# Exploring a nanobody interface with an IS110 family transposase

The target is an IS110 family transposase from Pseudomonadota, possibly a single domain of it: MSHFYLGIDVSKAKLDCALRLSNGKFRAKVVPNSLEGFTALLTWLNAQKAESVQVCMEATGIYWEDVAQHLATNGLTVSVVNPAQIKAYGASRLTRSKTDMVDAKLIADFCAERKPSAWQPRCEAEVTLR

The starting nanobody, numbered sequentially like the target, is: EVQLVESGGGLVQAGGSLRLSCAASGFTVSSYMMYWYRQAPGKEREWVAAIARDGRTEYADSVKGRFTISRDNSKNTVYLQMNSLKPEDTAVYYCNVIRFENGVLLGEYWGQGTQVTVSS

Co-folded model of the target and the binder:
């Protein structure tokens, strides 16, 4: 079973997603930061045959919270990482370009190398008691 | 064994209503995001509606305000209420789930489909 790492650069309006393959190459997707976009992301991961995936994103602002909760409660392993660690990691690699997709790839590389622990979503009882 | 079985399709005149059902077995519908798709003859399969684990719903623009996705967890069933039907809604309708657990893709599952035909 191949293991994949998905880096997500989260903004208010969109998610820049970089799927790191076992050979170190990437496949890229941009989706809205909305339920429609979360739907498209899950469908896309299935189409990529991402048999085992760990998702990573930075804890920057508040716009990561909804996507992290959605993905984790729908069965993906999600790590939410301190922005300072991603910044330090990027500096050590002498990255020249600062695009959202370059940031997503950097987050995926961090995830593959450092294997951060899984973030804990709200429990099912709190979500479903309505 | 995962199984999805659609029912409720049929022939209806424009302006009419139908309710489709998707009975699931082998998993709990409230644990995963559930989808409706449709495929008209000679066209690609297109997304219609989704219901998330937390109950939030989303719709394709072409059906907003006319279709409603819902679920009944006691019957392990997802529904699509289709109102104000138009001839362009004629298609085979499919229920779909993509299951992930602990970061592992368990698979994508489809029902057999149910035919909806809207006469003008």
């Amino acid at each position: 079973m191949s293991h994949f790492y998905l880096g997500i650069d989260v903004s208010k309006a969109k998610l820049d997603c970089a799927l790191r393959l076992s050979n170190g190459k990437f496949r890229a997707k941009v989706v809205p930061n909305s339920l429609e976009g979360f739907t498209a992301l899950l469908t896309w991961l299935n189409a990529q045959k991402a048999e085992s995936v760990q998702v990573c994103m930075e804890a920057t602002g508040i716009y990561w919270e909804d996507v992290a909760q959605h993905l984790a409660t729908n069965g993906l392993t999600v790590s939410v990482v301190n922005p300072a660690q991603i910044k330090a990691y990027g500096a050590s690699r002498l990255t020249r370009s600062k695009t959202d997709m370059v940031d997503a790839k950097l987050i995926a590389d961090f995830c593959a190398e450092r294997k951060p622990s899984a973030w804990q979503p709200r429990c099912e009882a709190e979500v479903t008691l309505r | 064994e995962v199984q999805l079985v659609e029912s409720g399709g049929g022939l209806v005149q424009a302006g009419g209503s139908l309710r489709l059902s998707c009975a699931a077995s082998g998993f709990t519908v409230s644990s995963y995001m559930m989808y409706w798709y449709r495929q008209a003859p000679g066209k690609e399969r297109e997304w219609v509606a989704a219901i998330a684990r937390d109950g939030r719903t989303e719709y394709a623009d072409s059906v907003k305000g006319r279709f409603t996705i819902s679920r009944d967890n006691s019957k392990n069933t997802v529904y699509l209420q289709m109102n104000s039907l138009k001839p362009e809604d004629t298609a085979v309708y499919y229920c779909n789930v993509i299951r992930f657990e602990n970061g592992v893709l368990l698979g994508e599952y489809w029902g057999q489909g149910t035919q909806v035909t809207v006469s003008s």

Every structure and every effect on binding described here comes from a computational prediction, not a laboratory measurement.

## CDR2 and the edges of the site

Does Ala50Val in the binder count as affinity-enhancing, affinity-reducing or neutral? It is predicted to be enhancing. Ala50, in CDR2, only grazes the target's Thr39, whereas valine packs against the target's Leu35. The binder's Ala52 also settles against that leucine, and its Glu58 gains a hydrogen bond to the backbone of target Glu36. Valine's extra methyl groups probably improve the fit around this hydrophobic spot on the helix. This design becomes the running best.

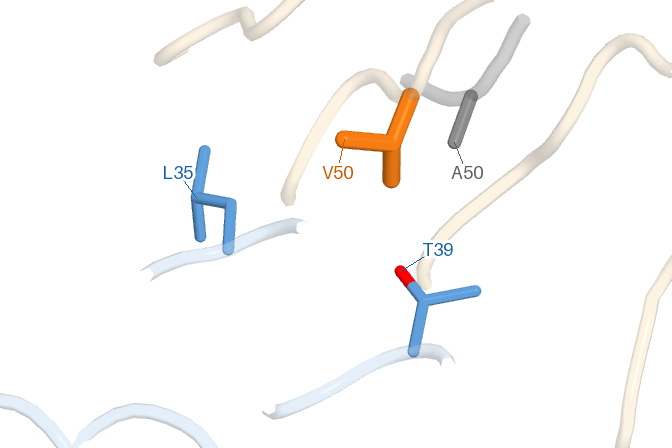
Ala50Val beside target Leu35 and Thr39, with the old side chain in gray, the new one in orange and target residues in blue. Each close-up shows one of several predicted models, with close polar atoms joined by dashes; the text goes by what most predictions agree on, which may be fewer bonds.

If Tyr32Arg/Glu108Asp goes into the binder, is the complex more or less stable? It is modelled as more stable. In CDR1, Tyr32 brushes the target's Asn74, and arginine brushes both Thr73 and Asn74. In CDR3, Asp108 keeps the glutamate's hydrogen bond to target Asn46 and also packs against it, while the binder's Ile98 loses its contact there. The shorter acid may fit more snugly, but neither mutation can take the credit alone. Both join Val50 in the running best.

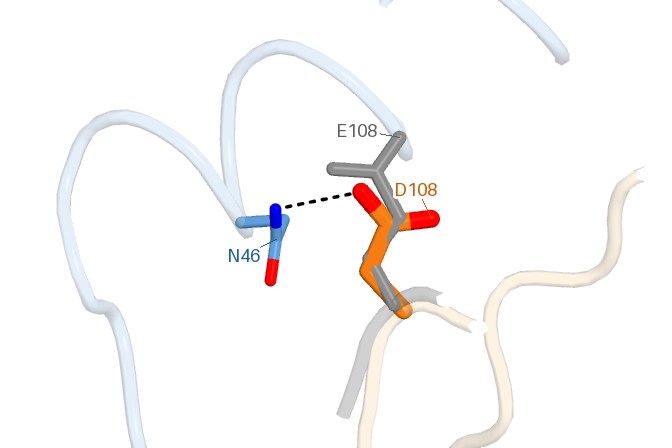
Glu108Asp beside the target's Asn46.

Can Ala52His be regarded as beneficial for engaging the target? No, it is predicted to be strongly detrimental. Like alanine, this CDR2 histidine rests against target Leu35, and it adds a hydrogen bond to Thr39. However, the binder loses Val50's packing with Leu35, Arg56's salt bridge to target Asp66 and Met33's backbone hydrogen bond to target Asn74. The ring seems too bulky to fit without displacing its neighbors, so Ala52 stays.

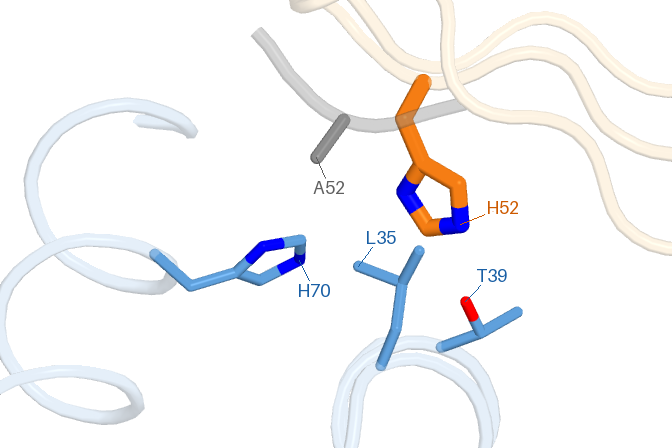
Ala52His with the target's Leu35, Thr39 and His70.

Is Glu58Asp expected to enhance or reduce affinity? It is expected to do neither. Glu58, in CDR2, lies against target Ser34 and Leu35 and hydrogen-bonds to the backbone of Leu35 and Glu36. Aspartate keeps the Leu35 packing and the Glu36 bond, and remains near Glu36's negative charge. The binder's Ile98 regains contact with target Asn46, which may offset the shorter reach. The running best keeps Glu58.

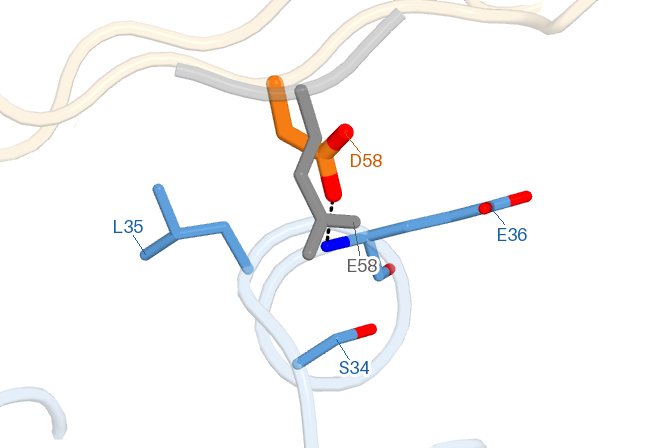
Glu58Asp with the target's Ser34, Leu35 and Glu36.

## The CDR3 tip and the hydrophobic patches

How should Phe100Val/Asn102Val be classified: enhancing, reducing or neutral? It sharply reduces predicted affinity. In the running best, Phe100 nestles among the target's Leu42, Leu45, Val53, Gly75 and Leu76, while Asn102 makes a backbone-to-backbone hydrogen bond with Gly75. With valines at both CDR3 positions, no reliable bound arrangement emerges. Losing the large aromatic ring is a plausible cause, although this design cannot separate the mutations. Neither is kept.

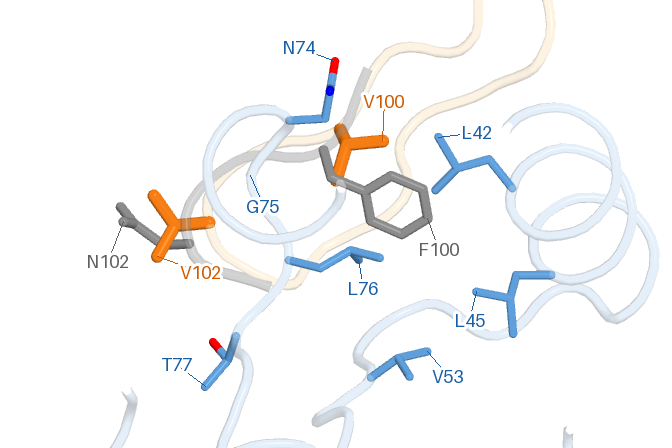
Phe100Val/Asn102Val with target residues including Leu42, Leu45, Val53, Gly75 and Leu76.

Would the reversal Val50Ala make the complex more or less stable? Less stable, according to the prediction. Alanine still reaches target Leu35 this time, and the binder's framework residues Tyr37 and Trp47 gain packing against target Thr39, so the contacts alone do not explain the decline. The result does agree with the earlier preference for valine, which may simply fill the space better. Val50 stays.

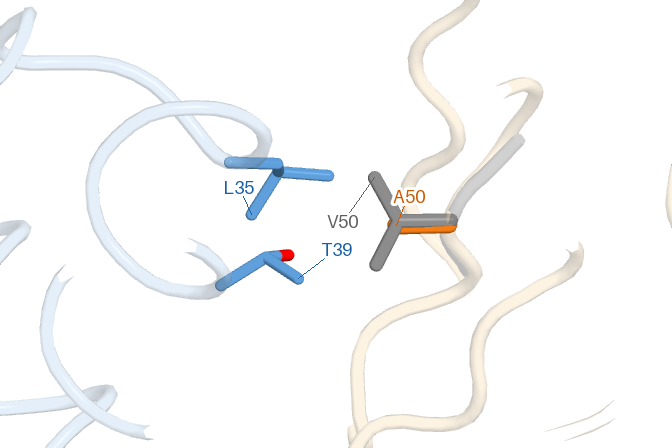
Val50Ala beside the target's Leu35 and Thr39.

Does Phe100Tyr benefit engagement of the target? No, it is computed to be detrimental. Tyrosine keeps phenylalanine's contacts with target Gly75 and Leu76 but loses Leu42, Leu45 and Val53. The binder's Ile98 and Leu105 also lose their packing against target Thr43 and Asn46, respectively, though its Gly103 gains a backbone hydrogen bond to target Thr77. A hydroxyl is costly to bury among nonpolar side chains, and probably keeps the ring from seating fully. Phe100 stays.

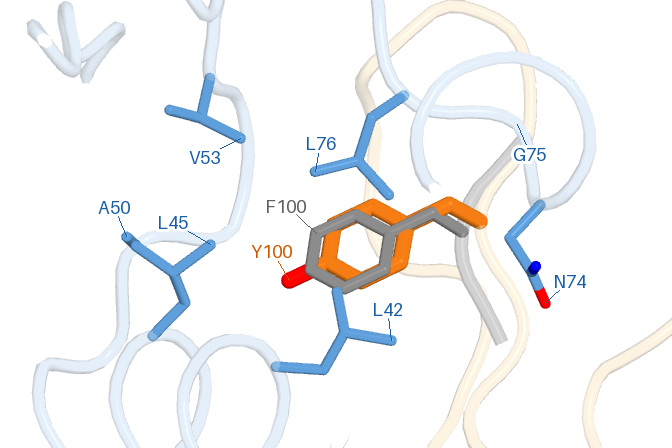
Phe100Tyr among the target's Leu42, Leu45, Val53, Gly75 and Leu76.

Should we expect Val104Asn to raise or lower affinity? The predicted effect is about nil. Val104, in CDR3, leans on the target's Met1, and asparagine trades that contact for a hydrogen bond to target Ser52. The polar and nonpolar options appear to be worth about the same here, and the running best is unchanged.

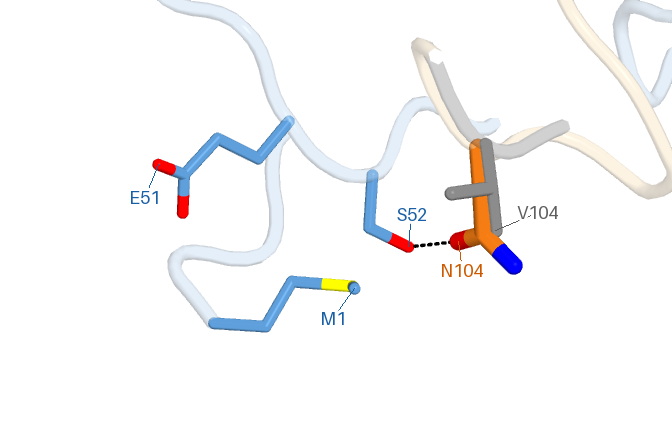
Val104Asn with the target's Met1, Glu51 and Ser52.

Is Thr28Val/Phe100Tyr an enhancing, reducing or neutral variant? It is predicted to reduce affinity. Position 28, in CDR1, has no consistent target contact as either residue. Tyr100 again loses the target's Leu42, Leu45 and Val53, with the same shifts elsewhere in CDR3, while the binder's Arg32 gains a hydrogen bond to the backbone of target Asn74. Since Phe100Tyr is unfavorable alone, it is the likely cause. Neither mutation is carried forward.

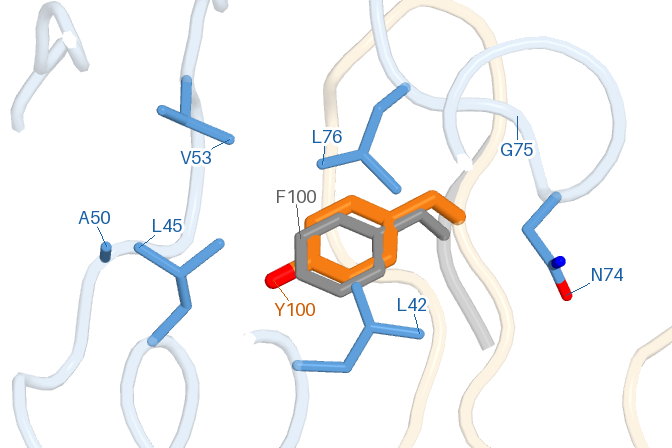
Phe100Tyr in the paired design, with target Leu42, Leu45, Val53, Gly75 and Leu76.

With Asn102Tyr in the binder, is the complex more or less stable? It is modelled as about equally stable. Both residues make the same backbone-to-backbone hydrogen bond with target Gly75. That bond uses no side-chain atoms, which probably explains why a small amide can give way to a large ring with so little effect. The running best keeps Asn102.

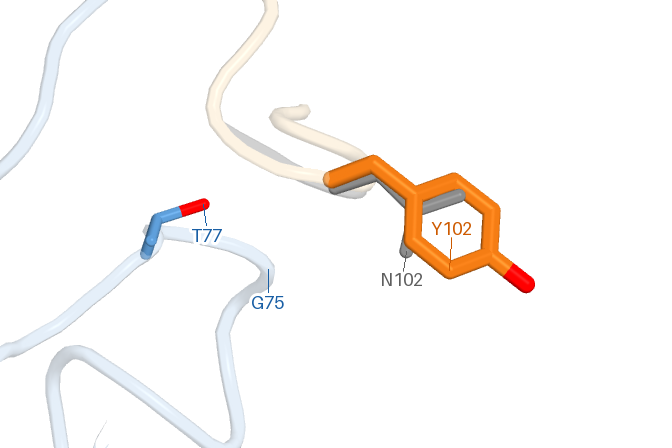
Asn102Tyr beside the target's Gly75 and Thr77.

Can Arg32Tyr/Val104Arg be called beneficial for binding? No, it is predicted to be inconsequential. Arg32 skims target Thr73 and Asn74, and the restored tyrosine skims only Asn74. Arg104 rests on target Met1 as valine does, perhaps using the nonpolar stem of its side chain. Unless the two effects cancel, this hints that Asp108 matters more than Arg32 in their earlier joint gain. The running best stays as it is.

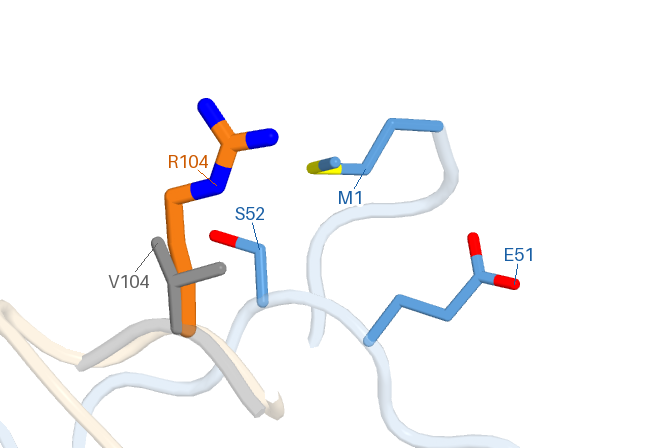
Val104Arg with the target's Met1, Glu51 and Ser52.

Is Phe100Thr expected to be affinity-enhancing or affinity-reducing? It is expected to be severely reducing. The variant cannot be placed on the target with confidence, so its contacts are unknown. Threonine is small and polar, and presumably cannot replace a ring that spans the target's Leu42, Leu45, Val53 and Leu76. Here a change at position 100 is enough by itself to unsettle the modelled complex, and Phe100 is retained.

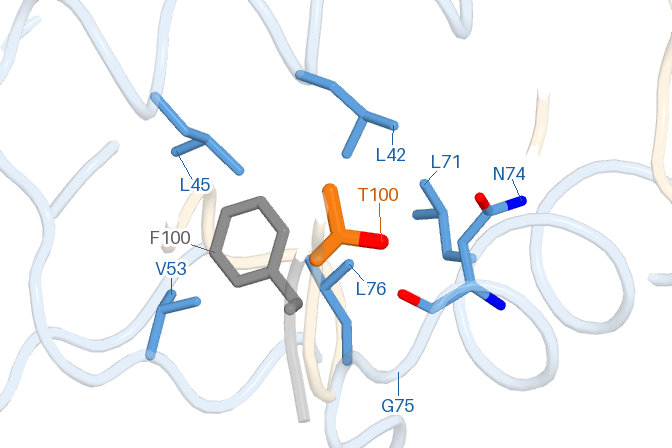
Phe100Thr laid onto the earlier design's pose, with target residues including Leu42, Leu45, Val53 and Leu76.

## The rim formed by CDR1 and CDR2

Where does Ser31Phe fall: enhancing, reducing or neutral? Its predicted effect on affinity is neutral. Serine at this CDR1 position makes only glancing contact with target Thr73, and the much larger phenylalanine does no more. The binder's Arg32 gains a hydrogen bond to the backbone of target Asn74, while its Arg53 loses packing against Thr73. The ring apparently finds no pocket to fill, and Ser31 stays.

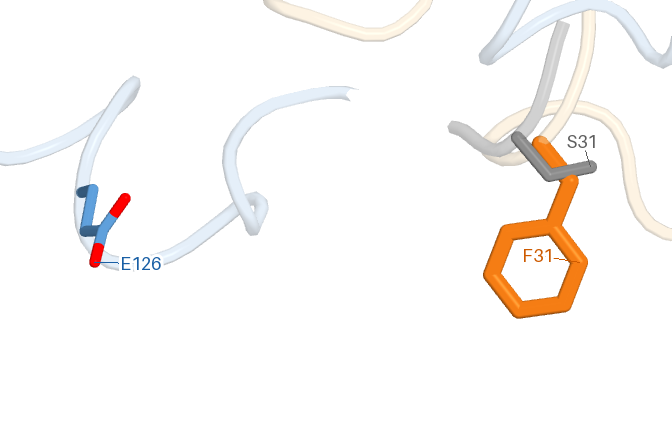
Ser31Phe shown with the target's Glu126.

If Arg32Gln/Glu58Leu is introduced, does the complex gain or lose stability? It is computed to be far less stable. Gln32 keeps only a light touch on target Asn74. Leu58 lies against target Leu35 and Glu36 and removes the clash of like charges, but cannot make glutamate's hydrogen bonds to their backbone.

The surroundings shift too: binder Trp47, Ala52 and Ile98 lose packing against target Glu36, Leu35 and Leu42, respectively, while new contacts form with target Thr39, Asn46 and Thr77. Losing a hydrogen-bond acceptor at the start of the target helix is a plausible cause, though Glu58Leu is not tested alone. Both mutations are dropped.

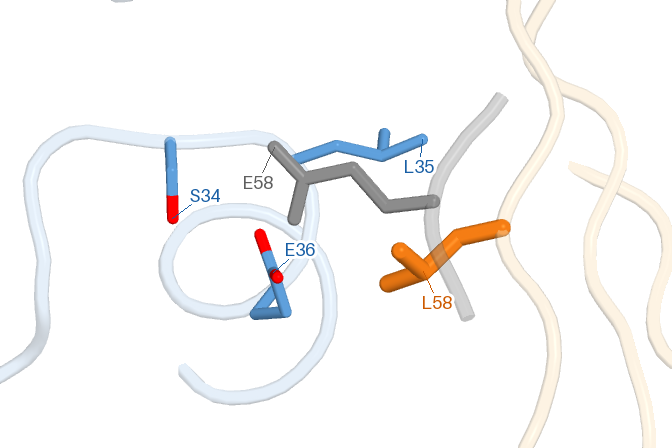
Glu58Leu with the target's Ser34, Leu35 and Glu36.

Is Ser31Thr beneficial for engaging the target? No, it is inconsequential in the prediction. Serine grazes target Thr73, and threonine grazes Asn74 as well. The binder's Arg32 again picks up a hydrogen bond to the Asn74 backbone, without evident benefit. Position 31 seems too peripheral for an extra methyl group to matter, and the running best is unchanged.

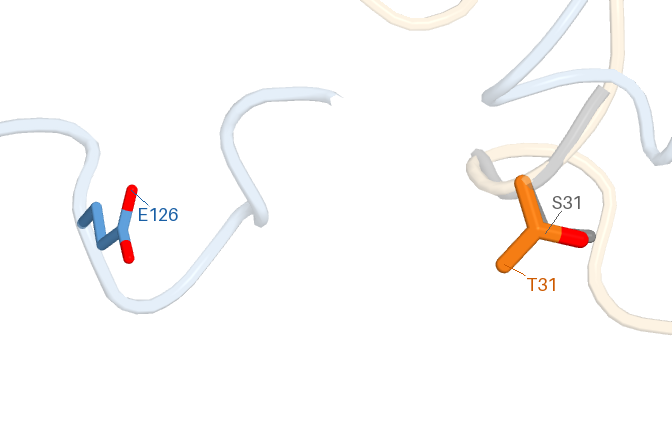
Ser31Thr shown with the target's Glu126.

## The CDR3 backbone and the helix face

Is Gly103Trp expected to strengthen or weaken binding? It is expected to weaken it greatly. Gly103 pairs its backbone with those of target Val53 and Gly75 through hydrogen bonds, and with tryptophan there is no trustworthy model of the complex. Glycine allows a close approach and backbone angles that other residues disfavor, and either property could be needed here. Gly103 stays.

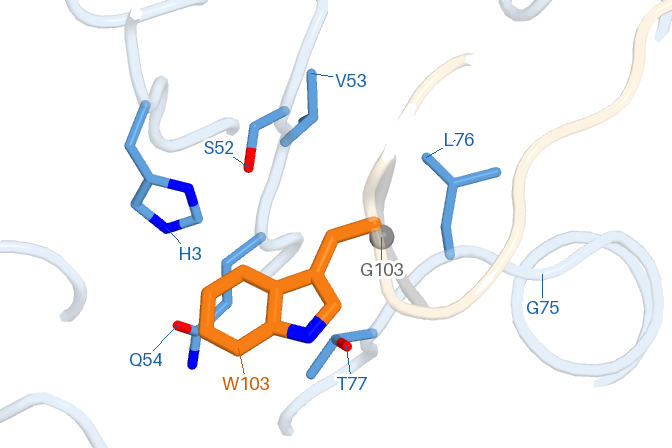
Gly103Trp with target residues including Ser52, Val53, Gly75 and Thr77.

Does Gly103Tyr classify as enhancing, reducing or neutral? It is predicted to reduce affinity heavily. Again no dependable pose emerges, so the fate of the backbone bonds to target Val53 and Gly75 cannot be traced. Tyrosine is smaller than tryptophan but probably causes the same crowding or strain. The running best keeps its glycine.

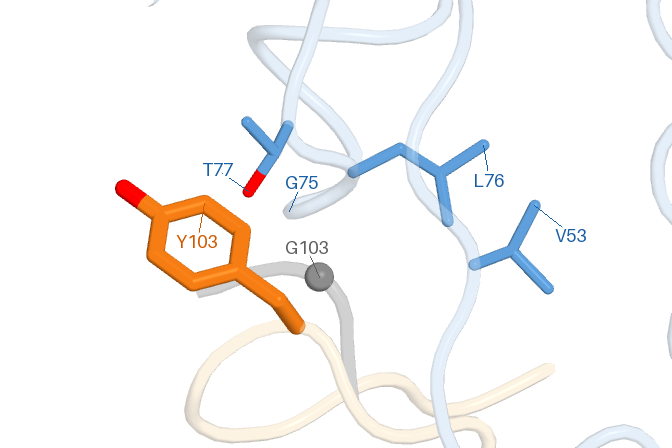
Gly103Tyr with the target's Val53, Gly75, Leu76 and Thr77.

Would Tyr35Phe leave the complex more or less stable? It is predicted to be more stable. Both rings at this CDR1 position sit against target Thr39, and the only new contact is a hydrogen bond from the binder's Gly103 backbone to target Thr77. That bond also appears in poorer designs, so it is unlikely to be the whole explanation. Removing the hydroxyl may spare the cost of burying a polar group. Phe35 joins the running best.

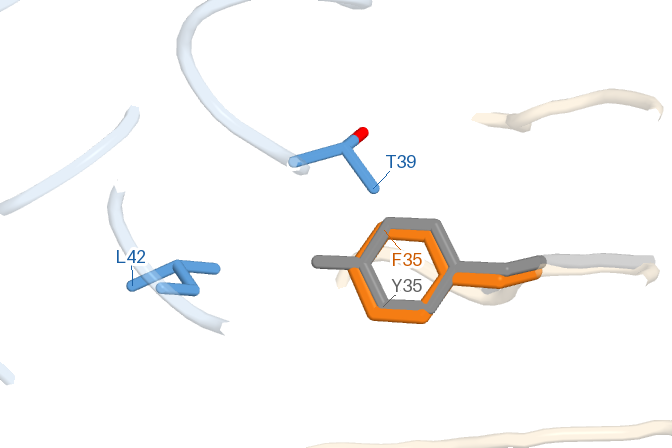
Tyr35Phe beside the target's Thr39 and Leu42.

## The whole interface

The best design overall carries Tyr32Arg/Tyr35Phe/Ala50Val/Glu108Asp. Its interface is modelled with confidence, and it is predicted to bind far better than the starting nanobody.

Its sequence is: EVQLVESGGGLVQAGGSLRLSCAASGFTVSSRMMFWYRQAPGKEREWVAVIARDGRTEYADSVKGRFTISRDNSKNTVYLQMNSLKPEDTAVYYCNVIRFENGVLLGDYWGQGTQVTVSS

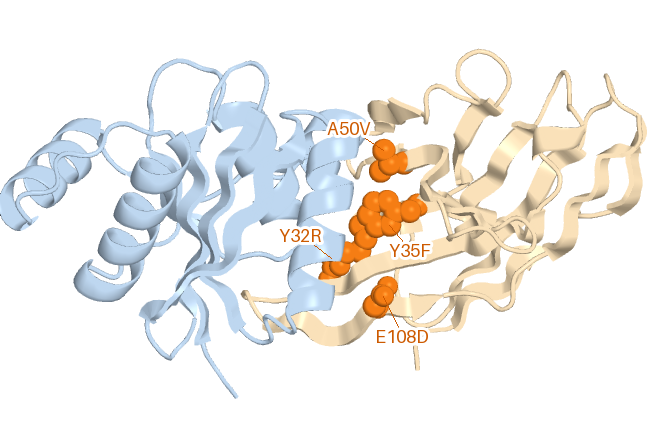
The final complex, with the target in pale blue, the binder in pale orange and the side chains that differ from the start as orange spheres.

Against this target, the predictions favor a CDR3 with phenylalanine at 100, seated among target Leu42, Leu45 and Leu76, and glycine at 103, bonded to the backbone of target Val53 and Gly75. Along the helix bearing target Leu35 and Thr39, they favor nonpolar binder residues of closely matched size: Phe35, Val50 and a small Ala52. Binder position 58 appears to need a hydrogen-bond acceptor, with either acid serving, and Asp108 fits against target Asn46, although its benefit is never isolated.

The substitutions tried at binder positions 31, 102 and 104 make little difference. The predictions argue against a smaller or more polar residue at 100, bulky rings at 52 or 103 and, less certainly, a purely hydrophobic side chain at 58.